# Mutating a minibinder against a bacterial DUF4304 domain-containing protein

The target is a DUF4304 domain-containing protein from Bacteria.

Target sequence: MDMKRWLDTLLSELQTEYLKSAGYRKQGRTFSRSRSGYTERFNVQGSSWNGTGVKWRFYLNVGIEFNDVPPELYWSYFSHTHWAARAEALVTDAPSDWNYDSNTDRVALKALLAQTIFAASRTLEARSADLRAEYLNKHYASRKSVGT

Starting binder: MEKIEDLDDFADWLQKEFVKRAMKEFPSKSEEELDKVFMGIDADFFKNAEEILNQAKRSVRGLYSDDEEERKKAKRLIEILDEIYDEYVEYYLQ

Here is the predicted structure of the unmutated complex.
């Protein structure tokens, strides 16, 4: 029960202590920042198994919305992102499961989460042109077969 | 369907329902793997979530409504959710 509030408070602290000075805006569990040619988003998503008696965990999702690409859905017309991946796909040795409980070291967790977000952001900057090309390639190929 | 008060509740509910469905359809996949398929189902990450939430609040009542328009709206919501599920499964579980 309190573990959802525990995480929400931690994310507010993460924003205040690390991400705001780097230009991120927080809305709910999503941190966003405008970059040259795209908006990057980092989303903290709780596991569907939270609250079932197992250790609580979350995942870190990464998304890009390209500024100069016509507004089209990546894989889904319900998404704000043209391209998305889990952070561990972009950052070598990043956790794929972020386990936590009431005894978790909050300072260490915030620092690792911030470090992972910054590392993923650097990967996005280095790869943004290739990711844009990948999105356009898939998008145009799939739109030939996508009706409404 | 559980009571859905806001967009975060809807997103949590949807993720759980998609994982339950995927466990039945892909019994050889681990629960952890299936939990990770539905990336970004979150109110702040999910386009049009407010409209979908409003339709979800009506979904049980709408399917059994005497009003044809309410039945059509409820059916449309179900179709949209099925499309979302299929897109995730196709992309991540191919």
């Amino acid at each position: 029960m309190d573990m959802k509030r525990w995480l929400d408070t931690l994310l507010s602290e993460l924003q205040t202590e690390y991400l705001k000075s780097a230009g991120y805006r927080k809305q709910g569990r999503t941190f966003s920042r405008s970059r040259s040619g795209y908006t990057e988003r980092f989303n903290v998503q709780g596991s569907s198994w939270n609250g079932t008696g197992v250790k609580w965990r979350f995942y870190l999702n990464v998304g890009i919305e390209f500024n100069d690409v016509p507004p089209e859905l990546y894989w889904s017309y319900f998404s704000h992102t043209h391209w998305a991946a889990r952070a561990e796909a972009l950052v070598t040795d990043a956790p794929s499961d972020w386990n936590y409980d009431s005894n978790t070291d909050r300072v260490a967790l915030k620092a690792l989460l911030a470090q992972t977000i910054f590392a993923a952001s650097r990967t996005l900057e280095a790869r943004s042109a290739d990711l844009r090309a990948e999105y356009l390639n898939k998008h145009y190929a799939s739109r030939k077969s996508v009706g409404t | 369907m559980e009571k859905i008060e806001d967009l975060d509740d809807f997103a949590d509910w949807l993720q759980k329902e998609f994982v339950k469905r995927a466990m039945k359809e892909f019994p050889s996949k681990s629960e952890e793997e299936l939990d990770k398929v539905f990336m970004g189902i979150d109110a702040d990450f999910f386009k049009n979530a407010e409209e979908i939430l409003n339709q979800a609040k009506r979904s049980v009542r709408g399917l059994y409504s005497d009003d044809e328009e309410e039945r059509k709206k409820a059916k449309r919501l179900i179709e949209i959710l099925d499309e979302i599920y299929d897109e995730y499964v196709e992309y991540y579980l191919q």

Every structure and outcome here is computed, with effects on binding read from modelled complexes rather than measured.

## L93K

Binder Leu93 sits in a loop near the C-terminus and has no lasting contact with the target. Can a lysine there matter?

Prediction: The mutant is far superior by the score and becomes the running best. Lys93 finds no steady partner either, but the binder shifts its position. Binder Asp8 gains salt bridges to target Lys4 and Arg29, and binder Lys16 hydrogen-bonds to the backbone of target Asn50, while binder Asp12 and Gln15 release target Arg29 and Gln45, respectively. The benefit is probably indirect.

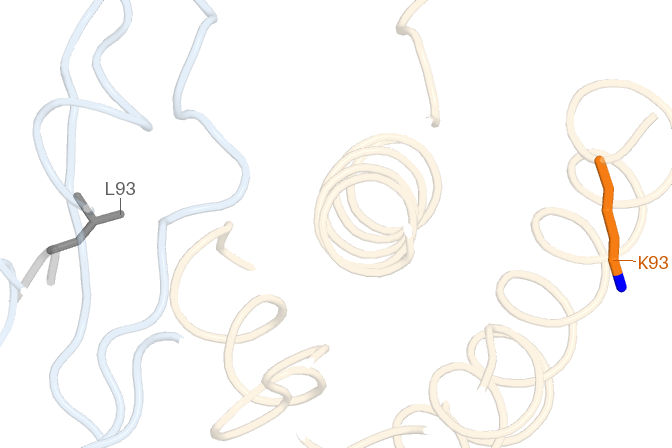
L93K, with the old side chain gray and the new one orange; target residues, blue in close-ups, are too distant to appear. Here and below, any dashes link polar atoms that lie close in one sampled model; the text follows the consensus of the predictions, so the two can differ.

## G62L

Gly62, in the binder's third helix, has no regular target partner. What does a leucine do here?

Prediction: It underperforms in silico and is dropped. Leu62 makes no lasting contact, and the binder moves, regaining the salt bridge from its Asp12 to target Arg29 but losing the one from its Asp8 to target Lys4. The cost may lie in this rearrangement.

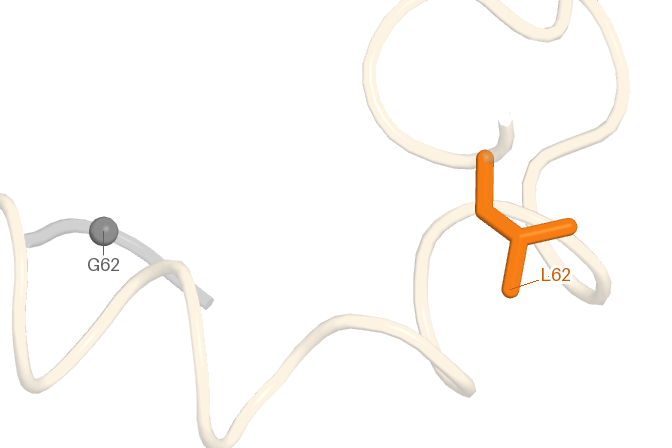
G62L, with the old binder overlaid on the new pose and no target residue near enough to draw.

## M39I

Binder Met39, in the loop after helix 2, rests against target Asn61, Tyr77, Ala85 and Arg86. Can isoleucine, also hydrophobic, stand in?

Prediction: The swap is computed to be highly unfavorable. Of those partners, Ile39 keeps only Asn61. Methionine's long, flexible chain probably reaches across a surface that a shorter, branched one cannot cover.

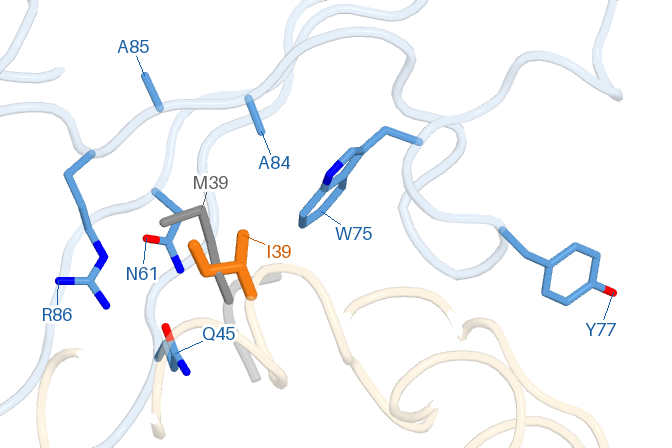
M39I among target Asn61, Tyr77, Ala85 and Arg86.

## I41L

In the same binder loop, Ile41 makes no persistent target contact. Does changing it to its isomer leucine make a difference?

Prediction: This mutant is far inferior by the score. Leu41 only grazes target Asn43, and binder Asp8 loses its salt bridges. Isoleucine may help shape the loop, though the local contacts do not explain so large an effect.

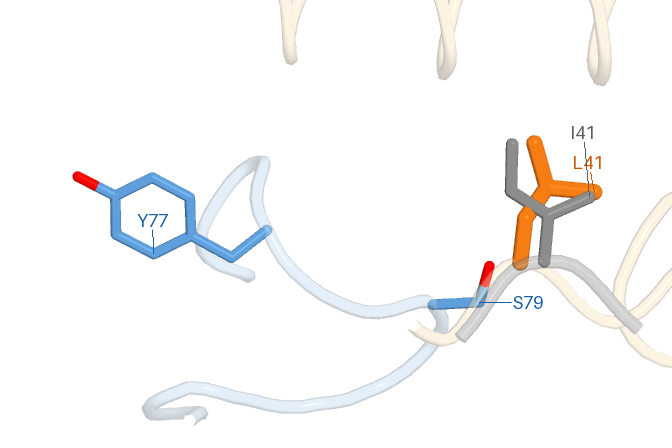
I41L near target Tyr77 and Ser79.

## G40S

The backbone of binder loop residue Gly40 hydrogen-bonds to target Asn43. What follows if it gains serine's small side chain?

Prediction: Serine is predicted to destabilize the complex greatly. The backbone bond disappears, leaving only glancing contact with target Trp75 and Ser79. Glycine allows backbone angles that other residues resist, and the loop may need them here.

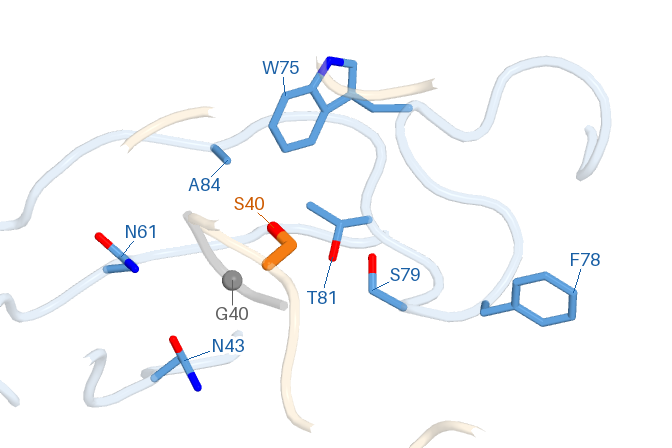
G40S with target Asn43, Trp75 and Ser79 among its neighbors.

## D8G

Binder Asp8, in helix 1, forms salt bridges with target Lys4 and Arg29. How does the design fare with glycine in its place?

Prediction: The mutation is computed to be unfavorable. Gly8 holds on to nothing in the target, so the lost charge pairing is the likely cause, although glycine can also loosen a helix.

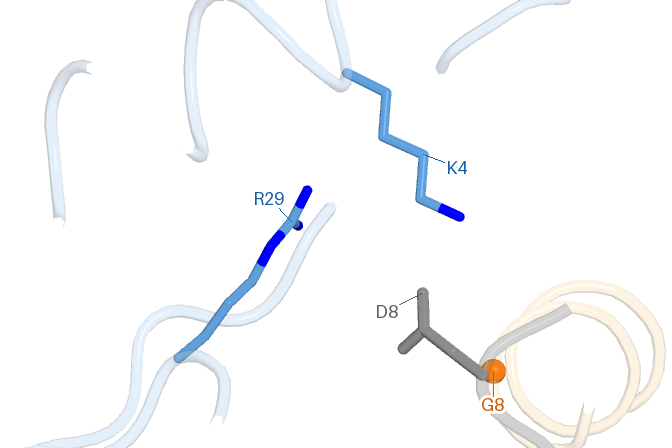
D8G opposite target Lys4 and Arg29.

## Q15I

Further along helix 1, binder Gln15 hydrogen-bonds to the backbone of target Gly46 and lies against target Ser48. What happens with isoleucine?

Prediction: The mutant underperforms by a wide margin in silico. It cannot be placed reliably on the target, so its contacts are unknown. Isoleucine's side chain cannot hydrogen-bond, which plausibly removes an anchor.

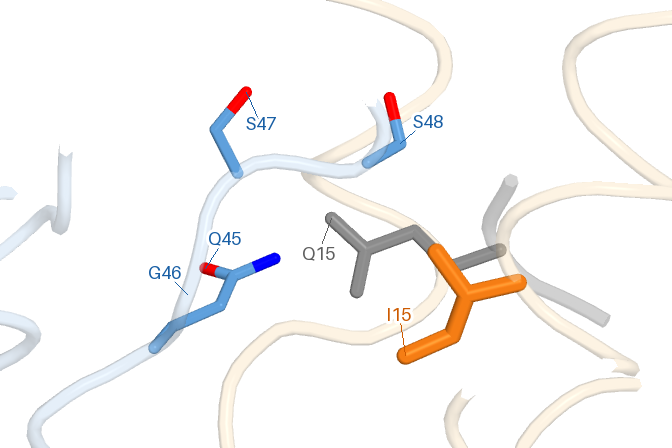
Q15I beside target Gln45, Gly46, Ser47 and Ser48.

## D35N

Binder Asp35, in helix 2, hydrogen-bonds to target Tyr59 and to the side chain and backbone of target Ser48, while its own backbone bonds to target Gln45. Will asparagine, similar in shape but neutral, serve?

Prediction: By the score, it is far inferior. Asn35 retains just a hydrogen bond to Ser48 and packing against Tyr59. The network seems to need a carboxylate, in which both oxygens accept hydrogen bonds.

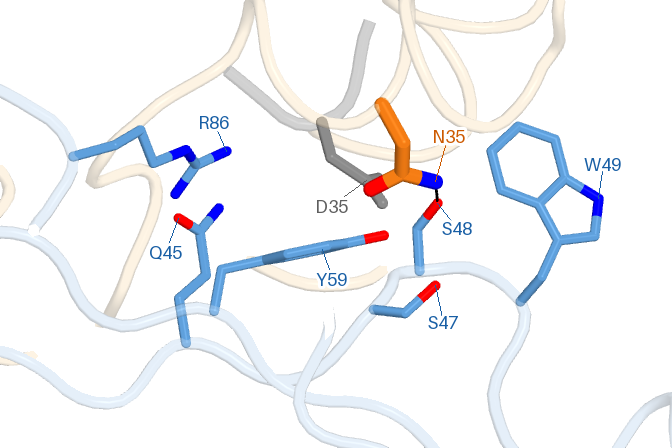
D35N with target Gln45, Ser48 and Tyr59.

## D44A

Binder loop residue Asp44 touches target Gln27 and Gly28, with hydrogen bonds to both. What comes of trimming it to alanine?

Prediction: The mutant outperforms the running best in silico, and D44A is carried forward with L93K. Ala44 simply leans on Gln27. Perhaps the old bonds did not repay the cost of stripping water from a charge. A close approach between binder Arg61 and target Lys138, both positive, also disappears, but it does so in some unfavorable mutants too.

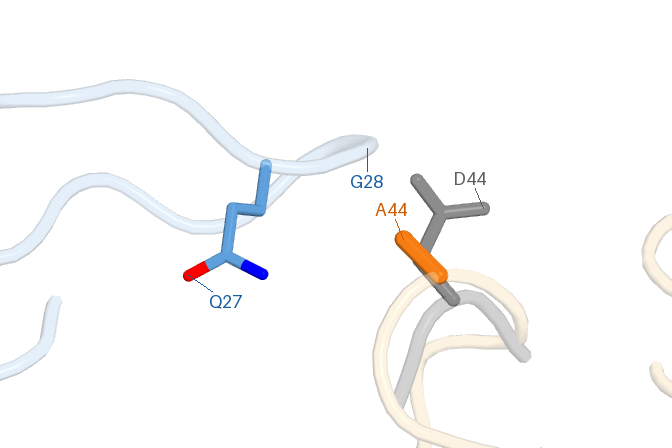
D44A next to target Gln27 and Gly28.

## S28E/G62L

Neither binder Ser28, in the loop after helix 1, nor Gly62, in helix 3, steadily touches the target. What if they become glutamate and leucine together?

Prediction: The pair is predicted to stabilize the complex, and both join the running best. Glu28 has no regular partner, while Leu62 now settles against target Trp75 and binder Arg61 leaves target Tyr77. Leucine on an aromatic ring is a plausible gain, but G62L alone is unfavorable in the earlier background, so neither mutation can take sole credit.

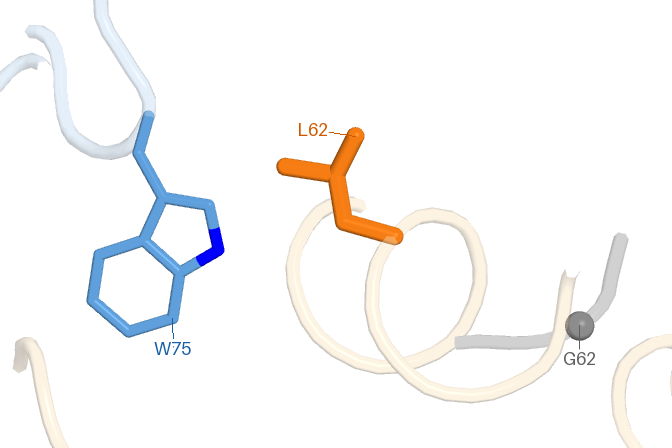
G62L beside target Trp75, with the old binder overlaid on the new pose.

## D8R/F46L

Binder Asp8 pairs with target Lys4 and Arg29, whereas binder loop residue Phe46 has no steady partner. What results from arginine at the first and leucine at the second?

Prediction: Together they are computed to be strongly unfavorable. Binder Arg8 pairs instead with the target's own Asp8, Leu46 meets target Phe78, and binder Met23 loses target Trp49. Reversing the charge beside a positive patch probably hurts, but its share cannot be separated from that of F46L.

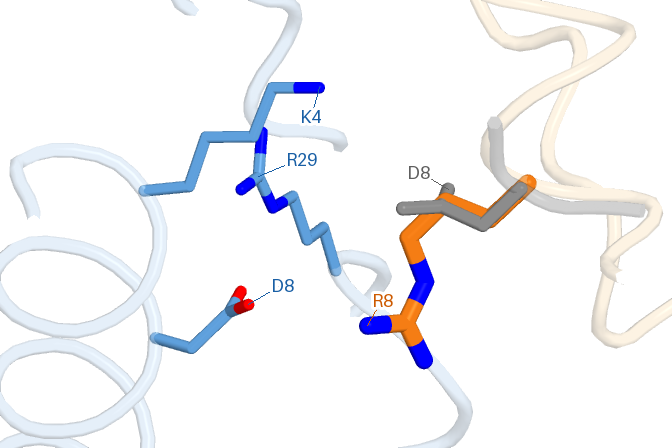
D8R with target Lys4, Asp8 and Arg29.

## F45Y

Binder loop residue Phe45 lies against target Gln27 and Thr30. What does tyrosine's extra hydroxyl bring?

Prediction: The mutant is inferior by the score. Tyr45 keeps those partners, reaches target His80 and hydrogen-bonds to target Ser32, so the contacts do not explain the result. Partly burying a hydroxyl may cost more than its bond returns.

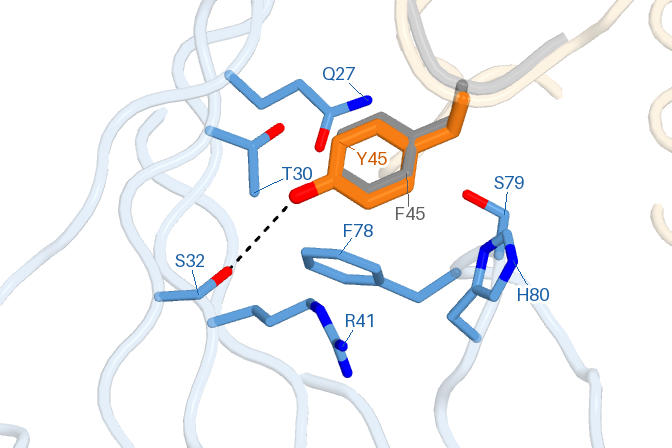
F45Y among target Gln27, Thr30, Ser32 and His80.

## V19I

Binder Val19, in helix 1, touches target Ser48. How does the slightly larger isoleucine compare?

Prediction: Isoleucine underperforms in silico. It still touches Ser48, which gains a hydrogen bond from binder Glu31, while binder Glu32 comes off target Tyr59. The added bulk may nudge helix 2.

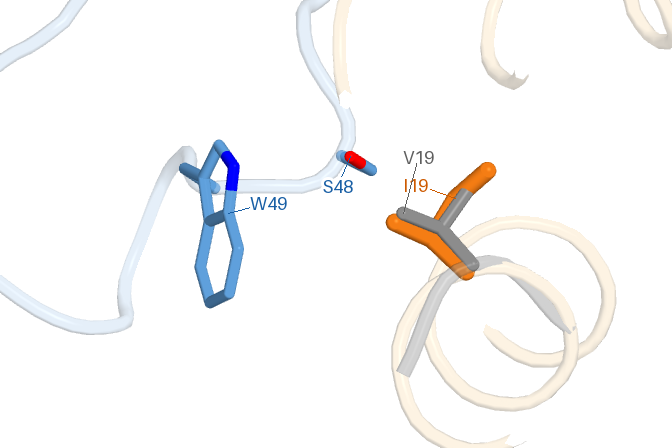
V19I near target Ser48 and Trp49.

## D35Y

Binder Asp35 still ties helix 2 to target Gln45, Ser48 and Tyr59. How does a tyrosine fare in that spot?

Prediction: A large destabilization of the complex is predicted. Tyr35 keeps the backbone bond to Gln45 and presses against target Ser47, Trp49 and Tyr59, but the hydrogen bonds to Ser48 and Tyr59 vanish. Binder Lys16, Val19 and Met23 also lose contacts. As with asparagine, the missing carboxylate is a likely cause, here perhaps compounded by crowding.

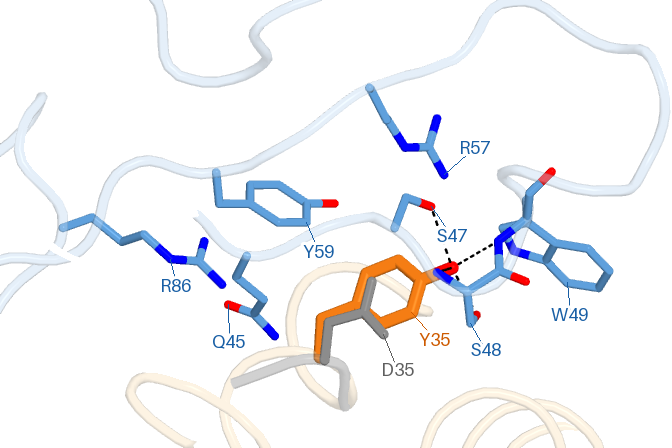
D35Y amid target Ser47, Ser48, Trp49 and Tyr59.

## D8P/F45G

Binder Asp8 bridges to target Lys4 and Arg29, and binder Phe45 covers target Gln27 and Thr30. What if they become proline and glycine, respectively?

Prediction: The double mutant is computed to be unfavorable. Pro8 has no lasting contact, and Gly45 merely brushes target Gln27 and His80. Losing either the salt bridges or the ring could be responsible.

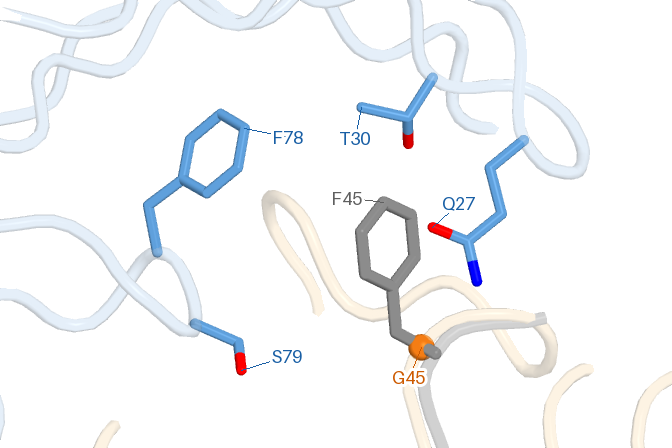
F45G with target Gln27, Thr30, Phe78 and Ser79.

## F38V

Binder Phe38, in helix 2, makes only faint contact with target Gln45. Does a smaller valine change anything?

Prediction: The mutant underperforms heavily in silico. Val38 skims Gln45 in the same way, but binder Met23 and Glu32 lose target Trp49 and Tyr59, respectively. The ring may brace the binder's own helices and so position other residues.

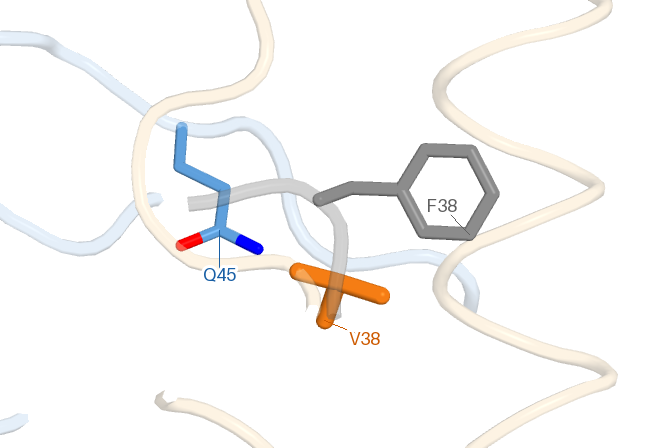
F38V beside target Gln45.

## K47D

In the running best, binder loop residue Lys47 has no steady target partner. Does reversing its charge matter?

Prediction: The score is essentially unchanged, and Lys47 stays. Asp47 is equally unengaged, which probably explains why the charge counts for little.

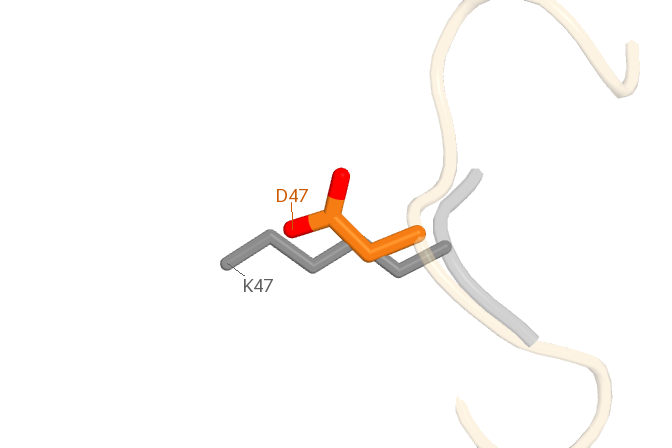
K47D, with no target residue close enough to show.

## E31S

Binder Glu31, in helix 2, rests on target Trp49 and forms a salt bridge with target Arg57. What does shortening it to serine do?

Prediction: The mutant is about level in silico, so Glu31 remains. Ser31 touches and hydrogen-bonds to Trp49, while binder Glu32 takes over the bridge to Arg57 and moves away from negatively charged target Glu88. These changes may offset packing lost by binder Gln15 and Glu32.

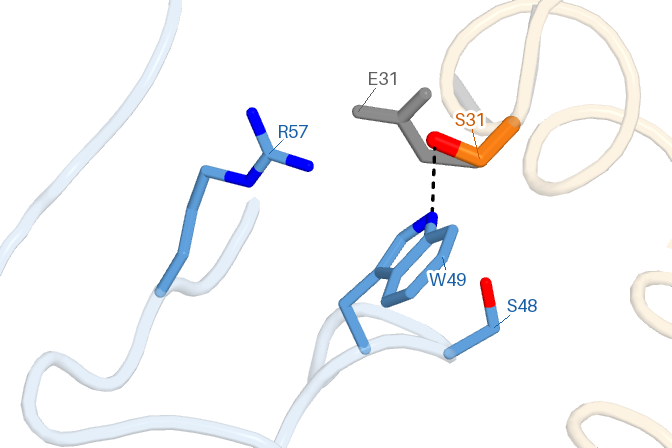
E31S with target Ser48, Trp49 and Arg57.

## The final design and what the target wants

The overall best is S28E/D44A/G62L/L93K, far superior to the start by the score and with a confidently predicted interface.

Final binder: MEKIEDLDDFADWLQKEFVKRAMKEFPEKSEEELDKVFMGIDAAFFKNAEEILNQAKRSVRLLYSDDEEERKKAKRLIEILDEIYDEYVEYYKQ

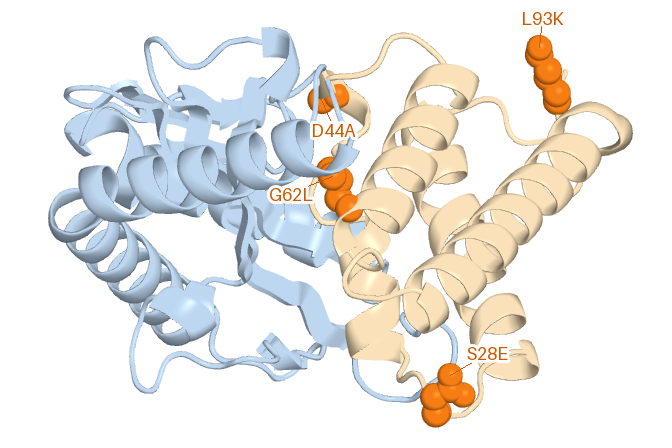
The final complex, with the target pale blue, the binder pale orange and the side chains that differ from the start as orange spheres.

The predictions favor a binder with precise polar anchors: aspartate at 35 for target Ser48 and Tyr59, glutamine at 15 for the backbone of target Gly46, and aspartate at 8 for target Lys4 and Arg29. For packing, they favor a flexible methionine at 39 against target Asn61, Ala85 and Arg86, and a small alanine at 44 with phenylalanine at 45 near target Gln27. Leucine at 62 can reach target Trp75, though it is favored only in a design that also carries Glu28 and Ala44.

The predictions argue against replacing those anchors, enlarging binder Val19, or disturbing binder Phe38, Gly40 and Ile41, which probably shape the binding surface. Binder positions 31 and 47 tolerate the changes tried, and lysine is preferred at 93 despite having no steady contact. Added contacts alone are a poor guide, since the modelled complex appears to depend as much on the residues that hold the anchors in place.